Recognition of an AsnC/Lrp Ligand-Binding Domain by an Antibody Fv

The surface covered by this antibody Fv was largely basic, spanning two helices and an adjoining, partly hydrophobic loop. It belonged to an AsnC/Lrp transcription regulator ligand binding domain-containing protein from a Candidatus Bathyarchaeota archaeon. All structures and changes in binding described here came from computation, not measurement.

Target sequence: MRAYILVDIQPGRESDILTHLATVEGIVYADVVHGAFDLVVVLEGDPETIDKTIMRIRRLPYVKKTESMLSFHPTSWEELSYELSSGTMAKSRVERT

Starting Fv, the initial lead: VH: QVQLKESGPDLVQPSQTLSLTCTVSGFSVTDYLMHWVRQPPGKGLEWVGTLLRDGDADYNSALKSRLSISRDTSKNQVFLKLSSLETEDTAMYYCTRVDYLDKRGEAADYWGQGTSVTVSS VL: DIQMTQTTSSLSASLGDRVTFSCRASQDIDGELNWYQQKPDGTVKLLIFYASKLQSGVPSRFSGSGSGTDYSLTIANLEQEDFATYFCQQYDDLSYTFGSGTKLEIK

This is the structural model for those sequences.
Amino acid sequence: MRAYILVDIQPGRESDILTHLATVEGIVYADVVHGAFDLVVVLEGDPETIDKTIMRIRRLPYVKKTESMLSFHPTSWEELSYELSSGTMAKSRVERT
Amino acid sequence: QVQLKESGPDLVQPSQTLSLTCTVSGFSVTDYLMHWVRQPPGKGLEWVGTLLRDGDADYNSALKSRLSISRDTSKNQVFLKLSSLETEDTAMYYCTRVDYLDKRGEAADYWGQGTSVTVSS
Amino acid sequence: DIQMTQTTSSLSASLGDRVTFSCRASQDIDGELNWYQQKPDGTVKLLIFYASKLQSGVPSRFSGSGSGTDYSLTIANLEQEDFATYFCQQYDDLSYTFGSGTKLEIK
Repeated sequence: MRAYILVDIQPGRESDILTHLATVEGIVYADVVHGAFDLVVVLEGDPETIDKTIMRIRRLPYVKKTESMLSFHPTSWEELSYELSSGTMAKSRVERT
Repeated sequence: QVQLKESGPDLVQPSQTLSLTCTVSGFSVTDYLMHWVRQPPGKGLEWVGTLLRDGDADYNSALKSRLSISRDTSKNQVFLKLSSLETEDTAMYYCTRVDYLDKRGEAADYWGQGTSVTVSS
Repeated sequence: DIQMTQTTSSLSASLGDRVTFSCRASQDIDGELNWYQQKPDGTVKLLIFYASKLQSGVPSRFSGSGSGTDYSLTIANLEQEDFATYFCQQYDDLSYTFGSGTKLEIK
């Protein structure tokens, strides 16, 4: 299971929060972004571990707000692009019926 | 100086709602996590709940259905409301400031003196 | 919820002694444990955070150790002010469970 956590951080504390995030298990990726939020954190794990990790992130210093988005059926762009460009699936096994 | 002070009624009746106030100075309640912790007479400490920096709260699962923790940021105050009181809710009630003292050191670094609450008919 | 066990409810010791308090977690808490002191008047203060880190303003005669499920607080050279009740607390999960406390009494 994958979760995307949008994090709003006290201005100028983005590098400080990365130090705290390094102590948090289950983080696959974190990136400083420009927009309505300051940070995107990607989590992977079972639902209970993800919930615990979200709650730990909300407790970290300088974290003002978080918004969580859960993915039930993650499809990579690479996987989707391969399917769209291939077309080979449509010709071989599909003919049986 | 960092100071926390709990206040509220010392005697309440069963089925009533307990309302406690934690008044703080020396820091803003929006900058720290805040715990409420209680201690029944002759017993140990029990975590009641935590107020997060965004104003949401997490609660002890045993109390969650009766419990509300909130704040007034303009007065720098944290509130505890516990409804449907039982005699088992008799305790000393503390508010605490919670800080990250290093990368992994989350702890209640300042405690109020506590306020005694008796639930009795 | 993670349970914290302090099996000894009270200890007796004399001024100048060295004492050790024990705390055991029901599962591995990876050092996410604090020690608090409660004086007889009910005042509480933090002594040790993250199992072994000394809080600012706490005398160096206090030390913490342990890992996994087993943790200890040690007071060397006991002073009159050290006769109090000591609680461990885990913060590895959202329950923030305390041990039942160990009271240190004058012998």

Numbering is sequential along each chain. Antibody residues carry the prefix VH or VL, and unprefixed residues are the target's. At the outset, antibody carboxylates paired with K52, R56, R58 and R59, while the third VH loop lay against T19, H20, T23, L60 and P61.

1. The call for VH Y100->W/VL D93->Q was that predicted binding went down. The tryptophan kept the tyrosine's packing on H20, L60 and P61 and added a hydrogen bond to the R59 backbone. VL Q93 made no steady contact, and neighboring VL D92 lost its backbone hydrogen bond to R56, which may have offset the gain.

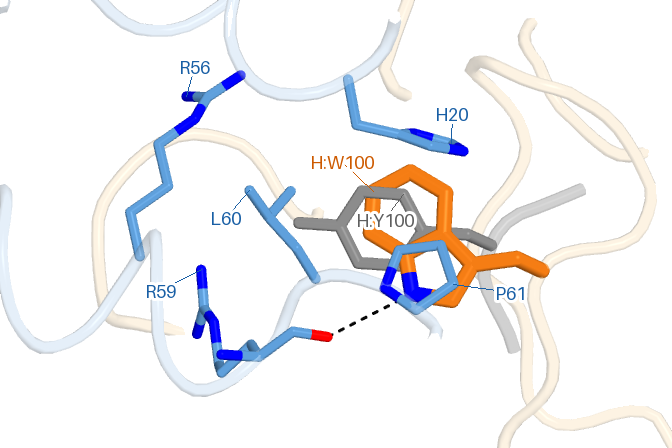
VH Y100->W beside H20, R56, R59, L60 and P61, with the old side chain gray, the new one orange and target residues blue. These views use one predicted model apiece and draw its polar contacts as dashes; a bond that most other predictions lack is treated as absent in the text.

2. On the matter of VH Y100->M/VH K103->Y, predicted binding suffered. Methionine reached only P61, where the ring had also covered H20 and L60, and VH 103 exchanged T19 for T23. A flexible chain probably filled this patch less well than an aromatic face.

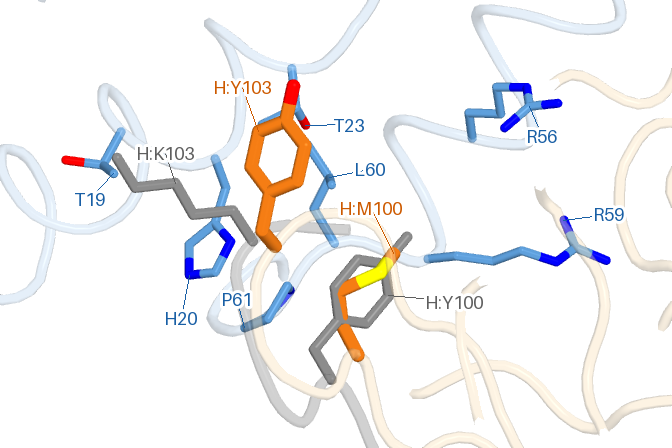
VH Y100->M/VH K103->Y near T19, H20, T23, R59, L60 and P61.

3. The VH L52->F/VH R53->Y/VH K103->P mutant was predicted to be the stronger binder and became the current lead. VH F52 reached M55 while staying on R58. VH Y53 preserved the arginine's hydrogen bonds to the R59 and L60 backbone and added packing on R59, L60, P61 and V63. VH P103 remained on T19 and gained a backbone hydrogen bond to H20. R59 switched its salt bridge from VH D58 to VH E106 and bonded to the VL Y91 backbone. Fuller packing and less positive charge plausibly suited this basic surface, although no mutation could be credited alone.

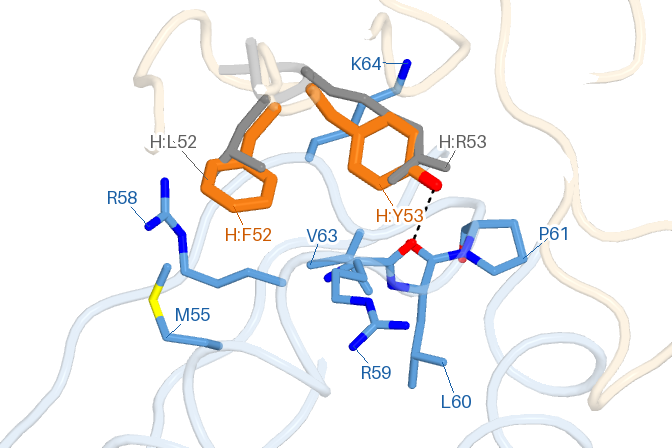
VH R53->Y/VH L52->F near M55, R58, R59, L60, P61 and V63.

4. For VL D93->Q/VL Y96->F, the call was that predicted binding went up, and both mutations were carried forward. VL 93 only grazed R59 before and after. At VL 96, removing the hydroxyl replaced a hydrogen bond to R59 with packing against it. These small differences did not clearly explain the gain.

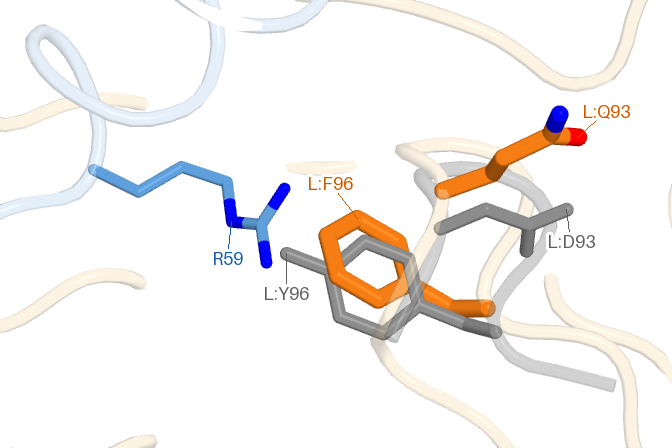
VL Y96->F/VL D93->Q beside R59.

5. As to VH F52->L/VH P103->G/VL D92->Y, predicted binding suffered greatly, and the Fv adopted a different pose. The leucine lost the ring's packing on R58, the glycine left T19 and H20 for a backbone hydrogen bond to S68, and the tyrosine gave up salt bridges to K52 and R56. With so much rearranged, the cause could not be isolated.

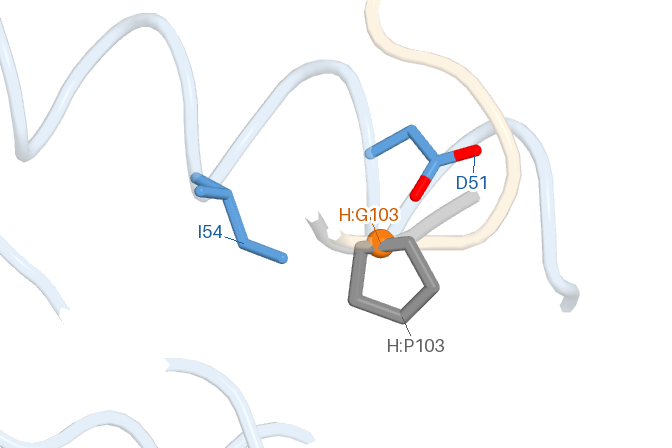
VH P103->G near D51 and I54, with the old binder laid onto the new pose.

6. The VH P103->Y/VH R104->H/VH E106->Y mutant was predicted to bind far more weakly than the current lead. It could not be placed reliably, so its contacts were unknown. The replaced residues had touched T19, H20 and T23 and supplied a salt bridge to R59, a charge pairing that tyrosine could not reproduce.

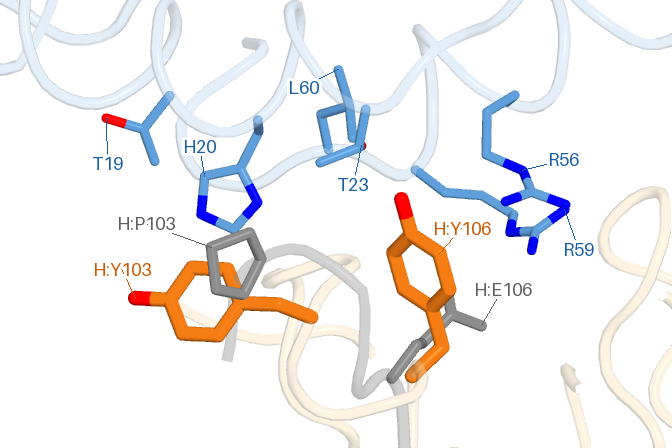
VH E106->Y/VH P103->Y near T19, H20, T23 and R59, with the mutant laid onto the earlier pose.

7. The call for VH D31->R/VH D54->N/VH Y100->M was that predicted binding fell steeply. No dependable pose emerged. Both aspartates had been peripheral, VH D31 near Q10 and VH D54 near R58, K64 and K65. Their replacement made the Fv more positive against a basic surface, which may have compounded the loss of the ring over H20, R59, L60 and P61.

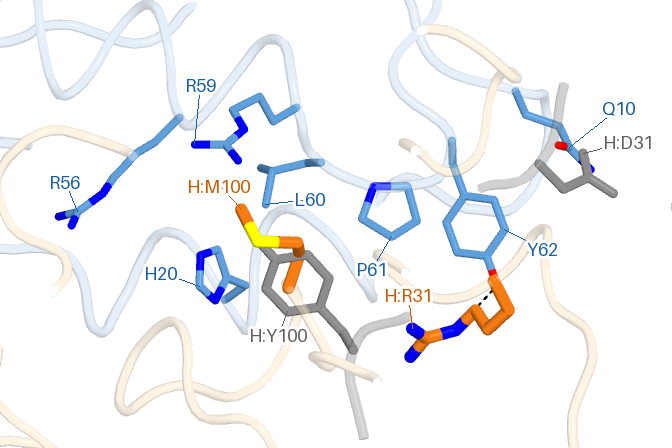
VH Y100->M/VH D31->R near Q10, H20, R59, L60 and P61.

8. With VH Y53->S/VH Y100->G/VL F96->Y, predicted binding suffered severely. The model settled on no convincing arrangement. Both VH tyrosines had packed on R59 and L60, and serine and glycine were presumably too small to substitute. The effect of the restored VL hydroxyl could not be separated out.

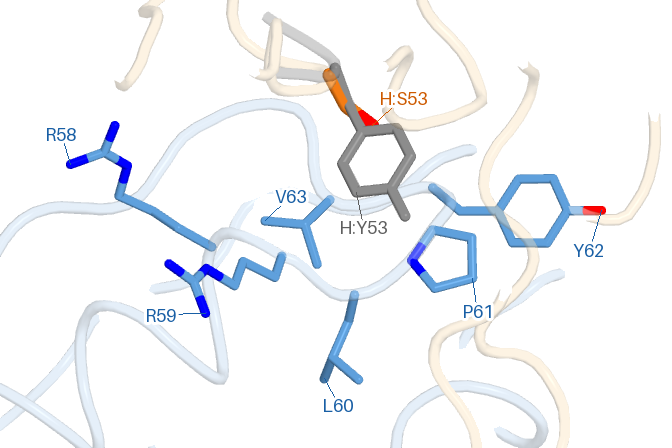
VH Y53->S beside R58, R59, L60, P61 and V63.

9. The VH Y53->R/VL F96->Y mutant, which restored two starting residues, was predicted to be the weaker binder. The arginine bonded to the backbone of R58, R59 and L60 but packed only on P61, whereas the ring had covered R59, L60 and V63. VL Y96 regained its hydrogen bond to R59, and VH D54 paired with R58, but VL D92 lost K52. The added polar contacts apparently did not repay these losses.

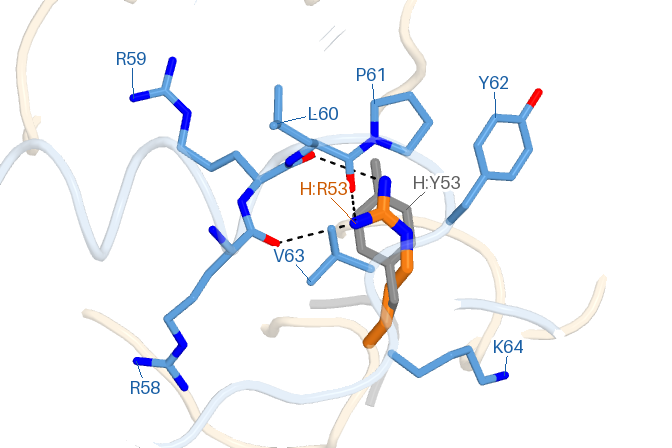
VH Y53->R beside R58, R59, L60, P61 and V63.

10. For VH R104->F/VL D30->S/VL D92->Y, the call was that predicted binding stayed about flat, and the current lead was retained. Phenylalanine packed on T23 as arginine had. Serine removed a like-charge approach to E25, while tyrosine traded salt bridges with K52 and R56 for packing on K52. Relieved repulsion may have balanced the lost pairing.

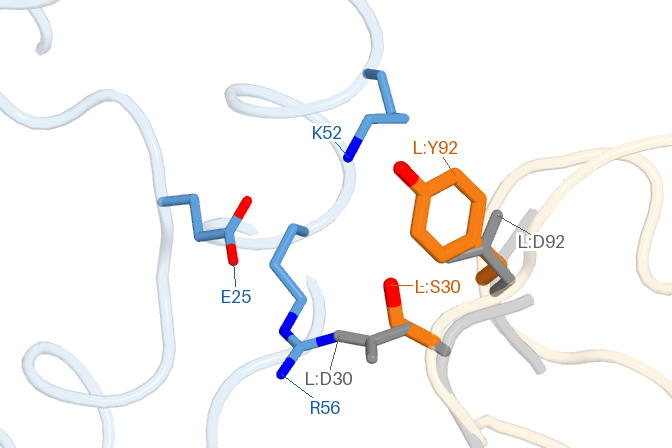
VL D92->Y/VL D30->S near E25, K52 and R56.

11. On the matter of VH Y53->G/VH D56->N, predicted binding suffered badly. Glycine merely brushed V63, forfeiting the tyrosine's packing and its hydrogen bond to the R59 backbone. Asparagine, though similar in shape to aspartate, lacked the charge to sustain the salt bridge with R58. Either loss could have been costly.

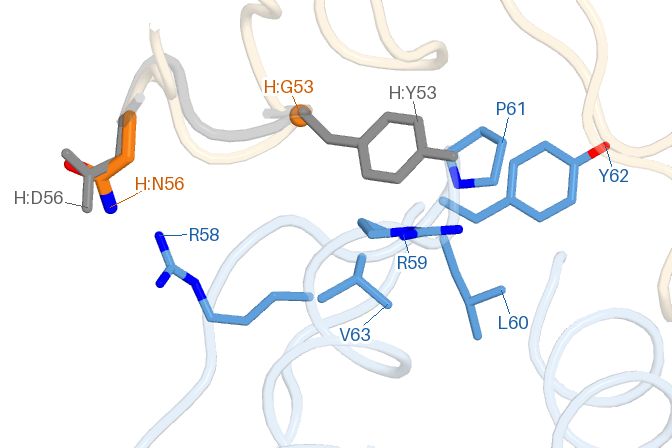
VH Y53->G/VH D56->N near R58, R59, L60 and V63.

12. The VH L33->Q/VH Y100->E mutant was expected to be much the weaker binder. Its position on the target was unresolved. Both original side chains had packed on R59, and the tyrosine also on H20, L60 and P61. Despite the target's positive charge, a carboxylate was probably ill suited to this partly nonpolar patch.

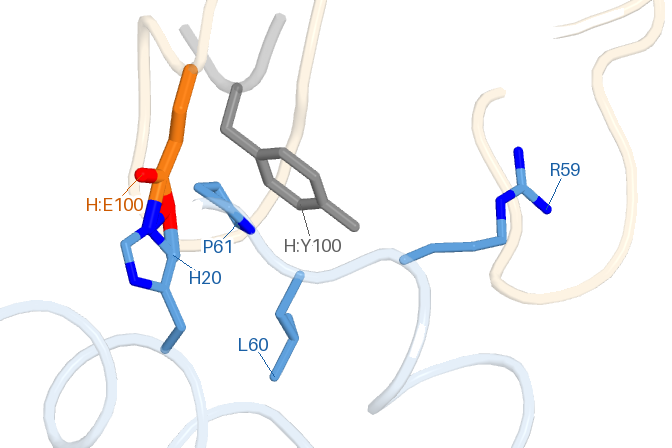
VH Y100->E beside H20, R59, L60 and P61.

13. The call for VH Y100->W/VL Q55->H was that predicted binding went up, making this the current lead. The indole retained H20, R59, L60 and P61, extended to R56 and hydrogen-bonded to the R59 backbone. VL 55 had no steady contact in either form, so tryptophan was the likelier contributor. The same substitution had accompanied a loss in mutant 1, suggesting that its value depended on the other residues present.

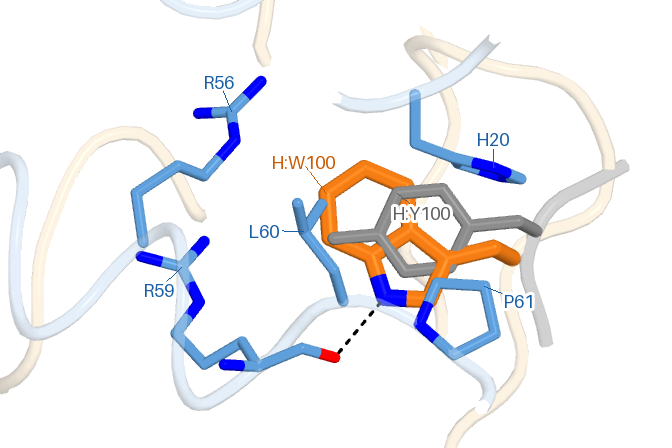
VH Y100->W beside H20, R56, R59, L60 and P61.

14. As to VH L33->R/VH Y53->L/VH R104->N, predicted binding suffered heavily. No trustworthy complex was obtained. Arginine introduced positive charge where leucine had packed on R59, and leucine at VH 53 had no hydroxyl to offer the target backbone. Both were plausible liabilities, while the effect of replacing VH R104 beside T23 was unknown.

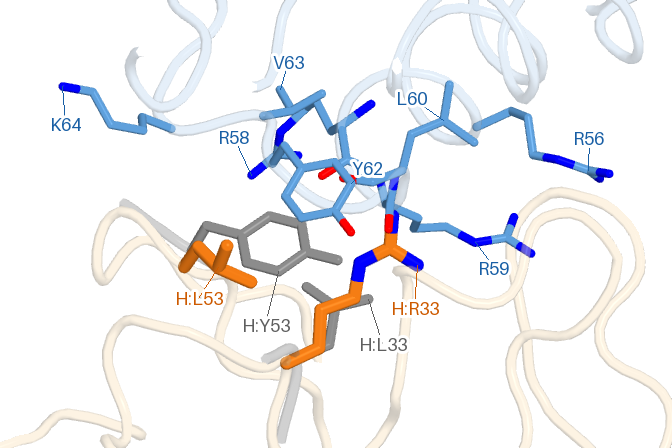
VH Y53->L/VH L33->R near R58, R59, L60 and V63, with the mutant laid onto the earlier pose.

15. The VH F52->L/VH R104->P mutant was modelled as a far weaker binder than the current lead. Leucine packed on R58 and R59 but no longer on M55, and proline stayed on T23. VH Y53 and VH W100 both lost their hydrogen bonds to the target backbone, suggesting that the mutations had unsettled neighboring anchors.

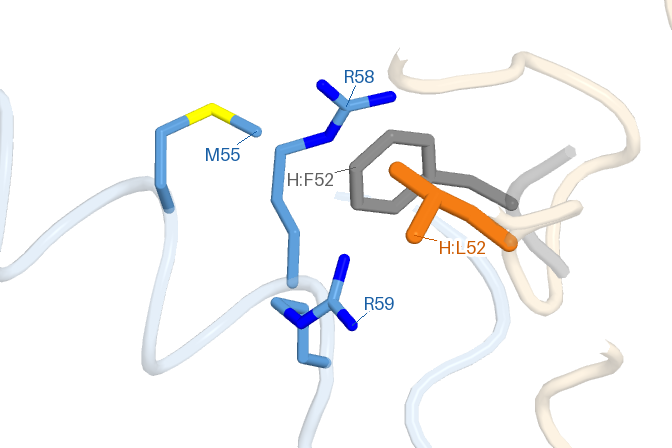
VH F52->L beside M55, R58 and R59.

16. For VH F52->W/VH Y53->S/VH W100->L, the call was that predicted binding dropped sharply. The pose shifted. VH W52 lay on R59 instead of M55 and R58, serine kept only a hydrogen bond to the V63 backbone, and leucine covered just H20 and P61. New VH D31 contacts with Q10, Y62 and K64 apparently could not compensate, and VH L33 and VH E106 both lost R59.

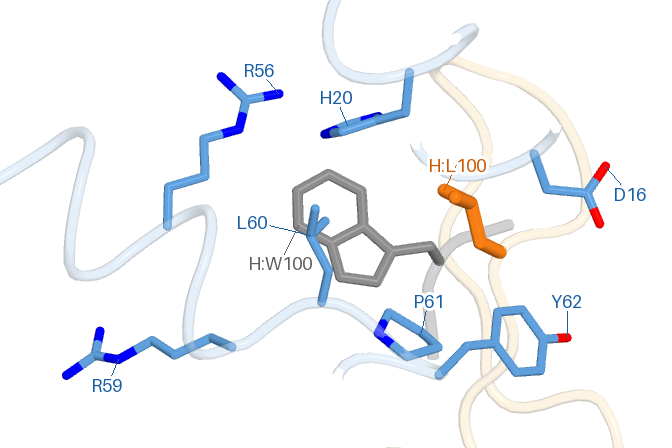
VH W100->L near H20, R56, R59, L60 and P61.

17. With VH F52->I/VL Y91->F/VL D92->S, predicted binding suffered greatly. Isoleucine held R58 but not M55, again suggesting that an aliphatic residue was a poor substitute for the ring. Both VL positions disengaged, giving up a backbone hydrogen bond to R59 and a salt bridge to K52.

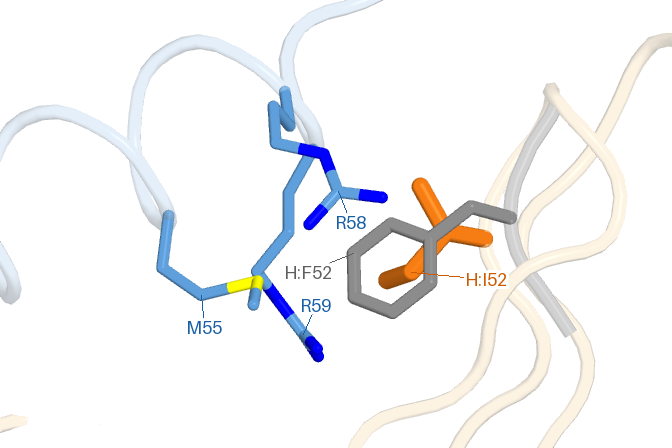
VH F52->I beside M55, R58 and R59.

18. The VH D56->Y/VH P103->H mutant was predicted to be by far the weaker binder. Its pose was too uncertain to interpret. The mutations removed the carboxylate paired with R58 and the proline resting on T19, whose rigidity may also have shaped its loop.

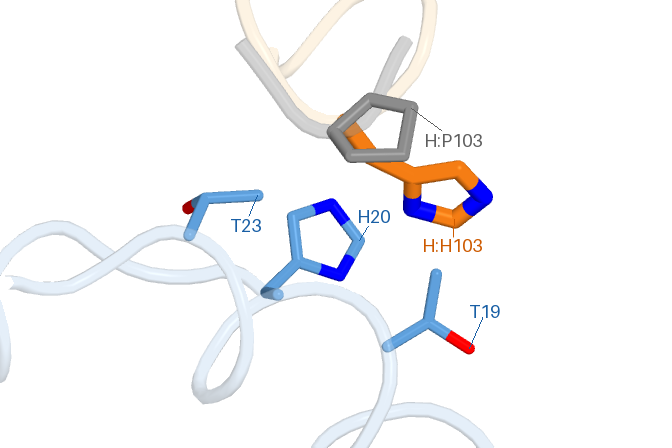
VH P103->H near T19, H20 and T23, with the mutant laid onto the earlier pose.

The best design was mutant 13, carrying VH L52->F/VH R53->Y/VH Y100->W/VH K103->P/VL Q55->H/VL D93->Q/VL Y96->F. It was predicted to bind far better than the starting Fv, although confidence in its modelled interface was moderate.

Final sequence: VH: QVQLKESGPDLVQPSQTLSLTCTVSGFSVTDYLMHWVRQPPGKGLEWVGTLFYDGDADYNSALKSRLSISRDTSKNQVFLKLSSLETEDTAMYYCTRVDWLDPRGEAADYWGQGTSVTVSS VL: DIQMTQTTSSLSASLGDRVTFSCRASQDIDGELNWYQQKPDGTVKLLIFYASKLHSGVPSRFSGSGSGTDYSLTIANLEQEDFATYFCQQYDQLSFTFGSGTKLEIK

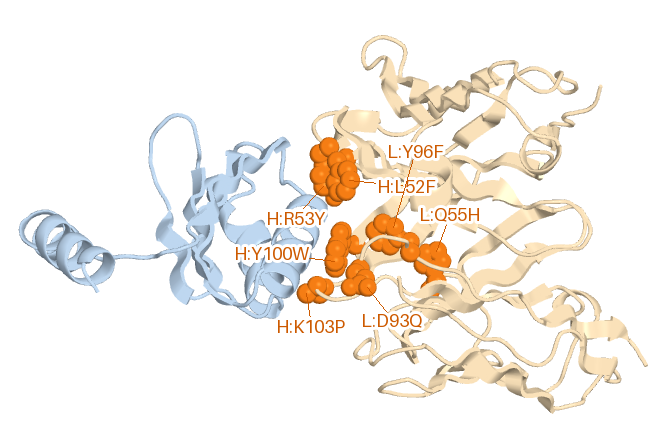
The whole final complex, with the target pale blue, the Fv pale orange and side chains that differ from the start as orange spheres.

The predictions favored aromatic packing around R59 and its adjoining loop: phenylalanine at VH 52 for M55 and R58, tyrosine at VH 53 for L60 and V63, and, in the final setting, tryptophan at VH 100 for H20, L60 and P61. The last two also hydrogen-bonded to the target backbone. Nonpolar VH L33 and VL F96 flanked R59, and VH P103 rested on T19. Carboxylates at VH 56, VH 106 and VL 32 met R58, R59 and R56, while the one at VL 92 appeared more negotiable.

Because mutations always came in groups, these preferences remained inferences. The predictions argued against small, aliphatic or charged replacements for the three VH rings, polar residues at VH 33, loss of the acids facing R58 and R59, and added positive charge against this basic surface.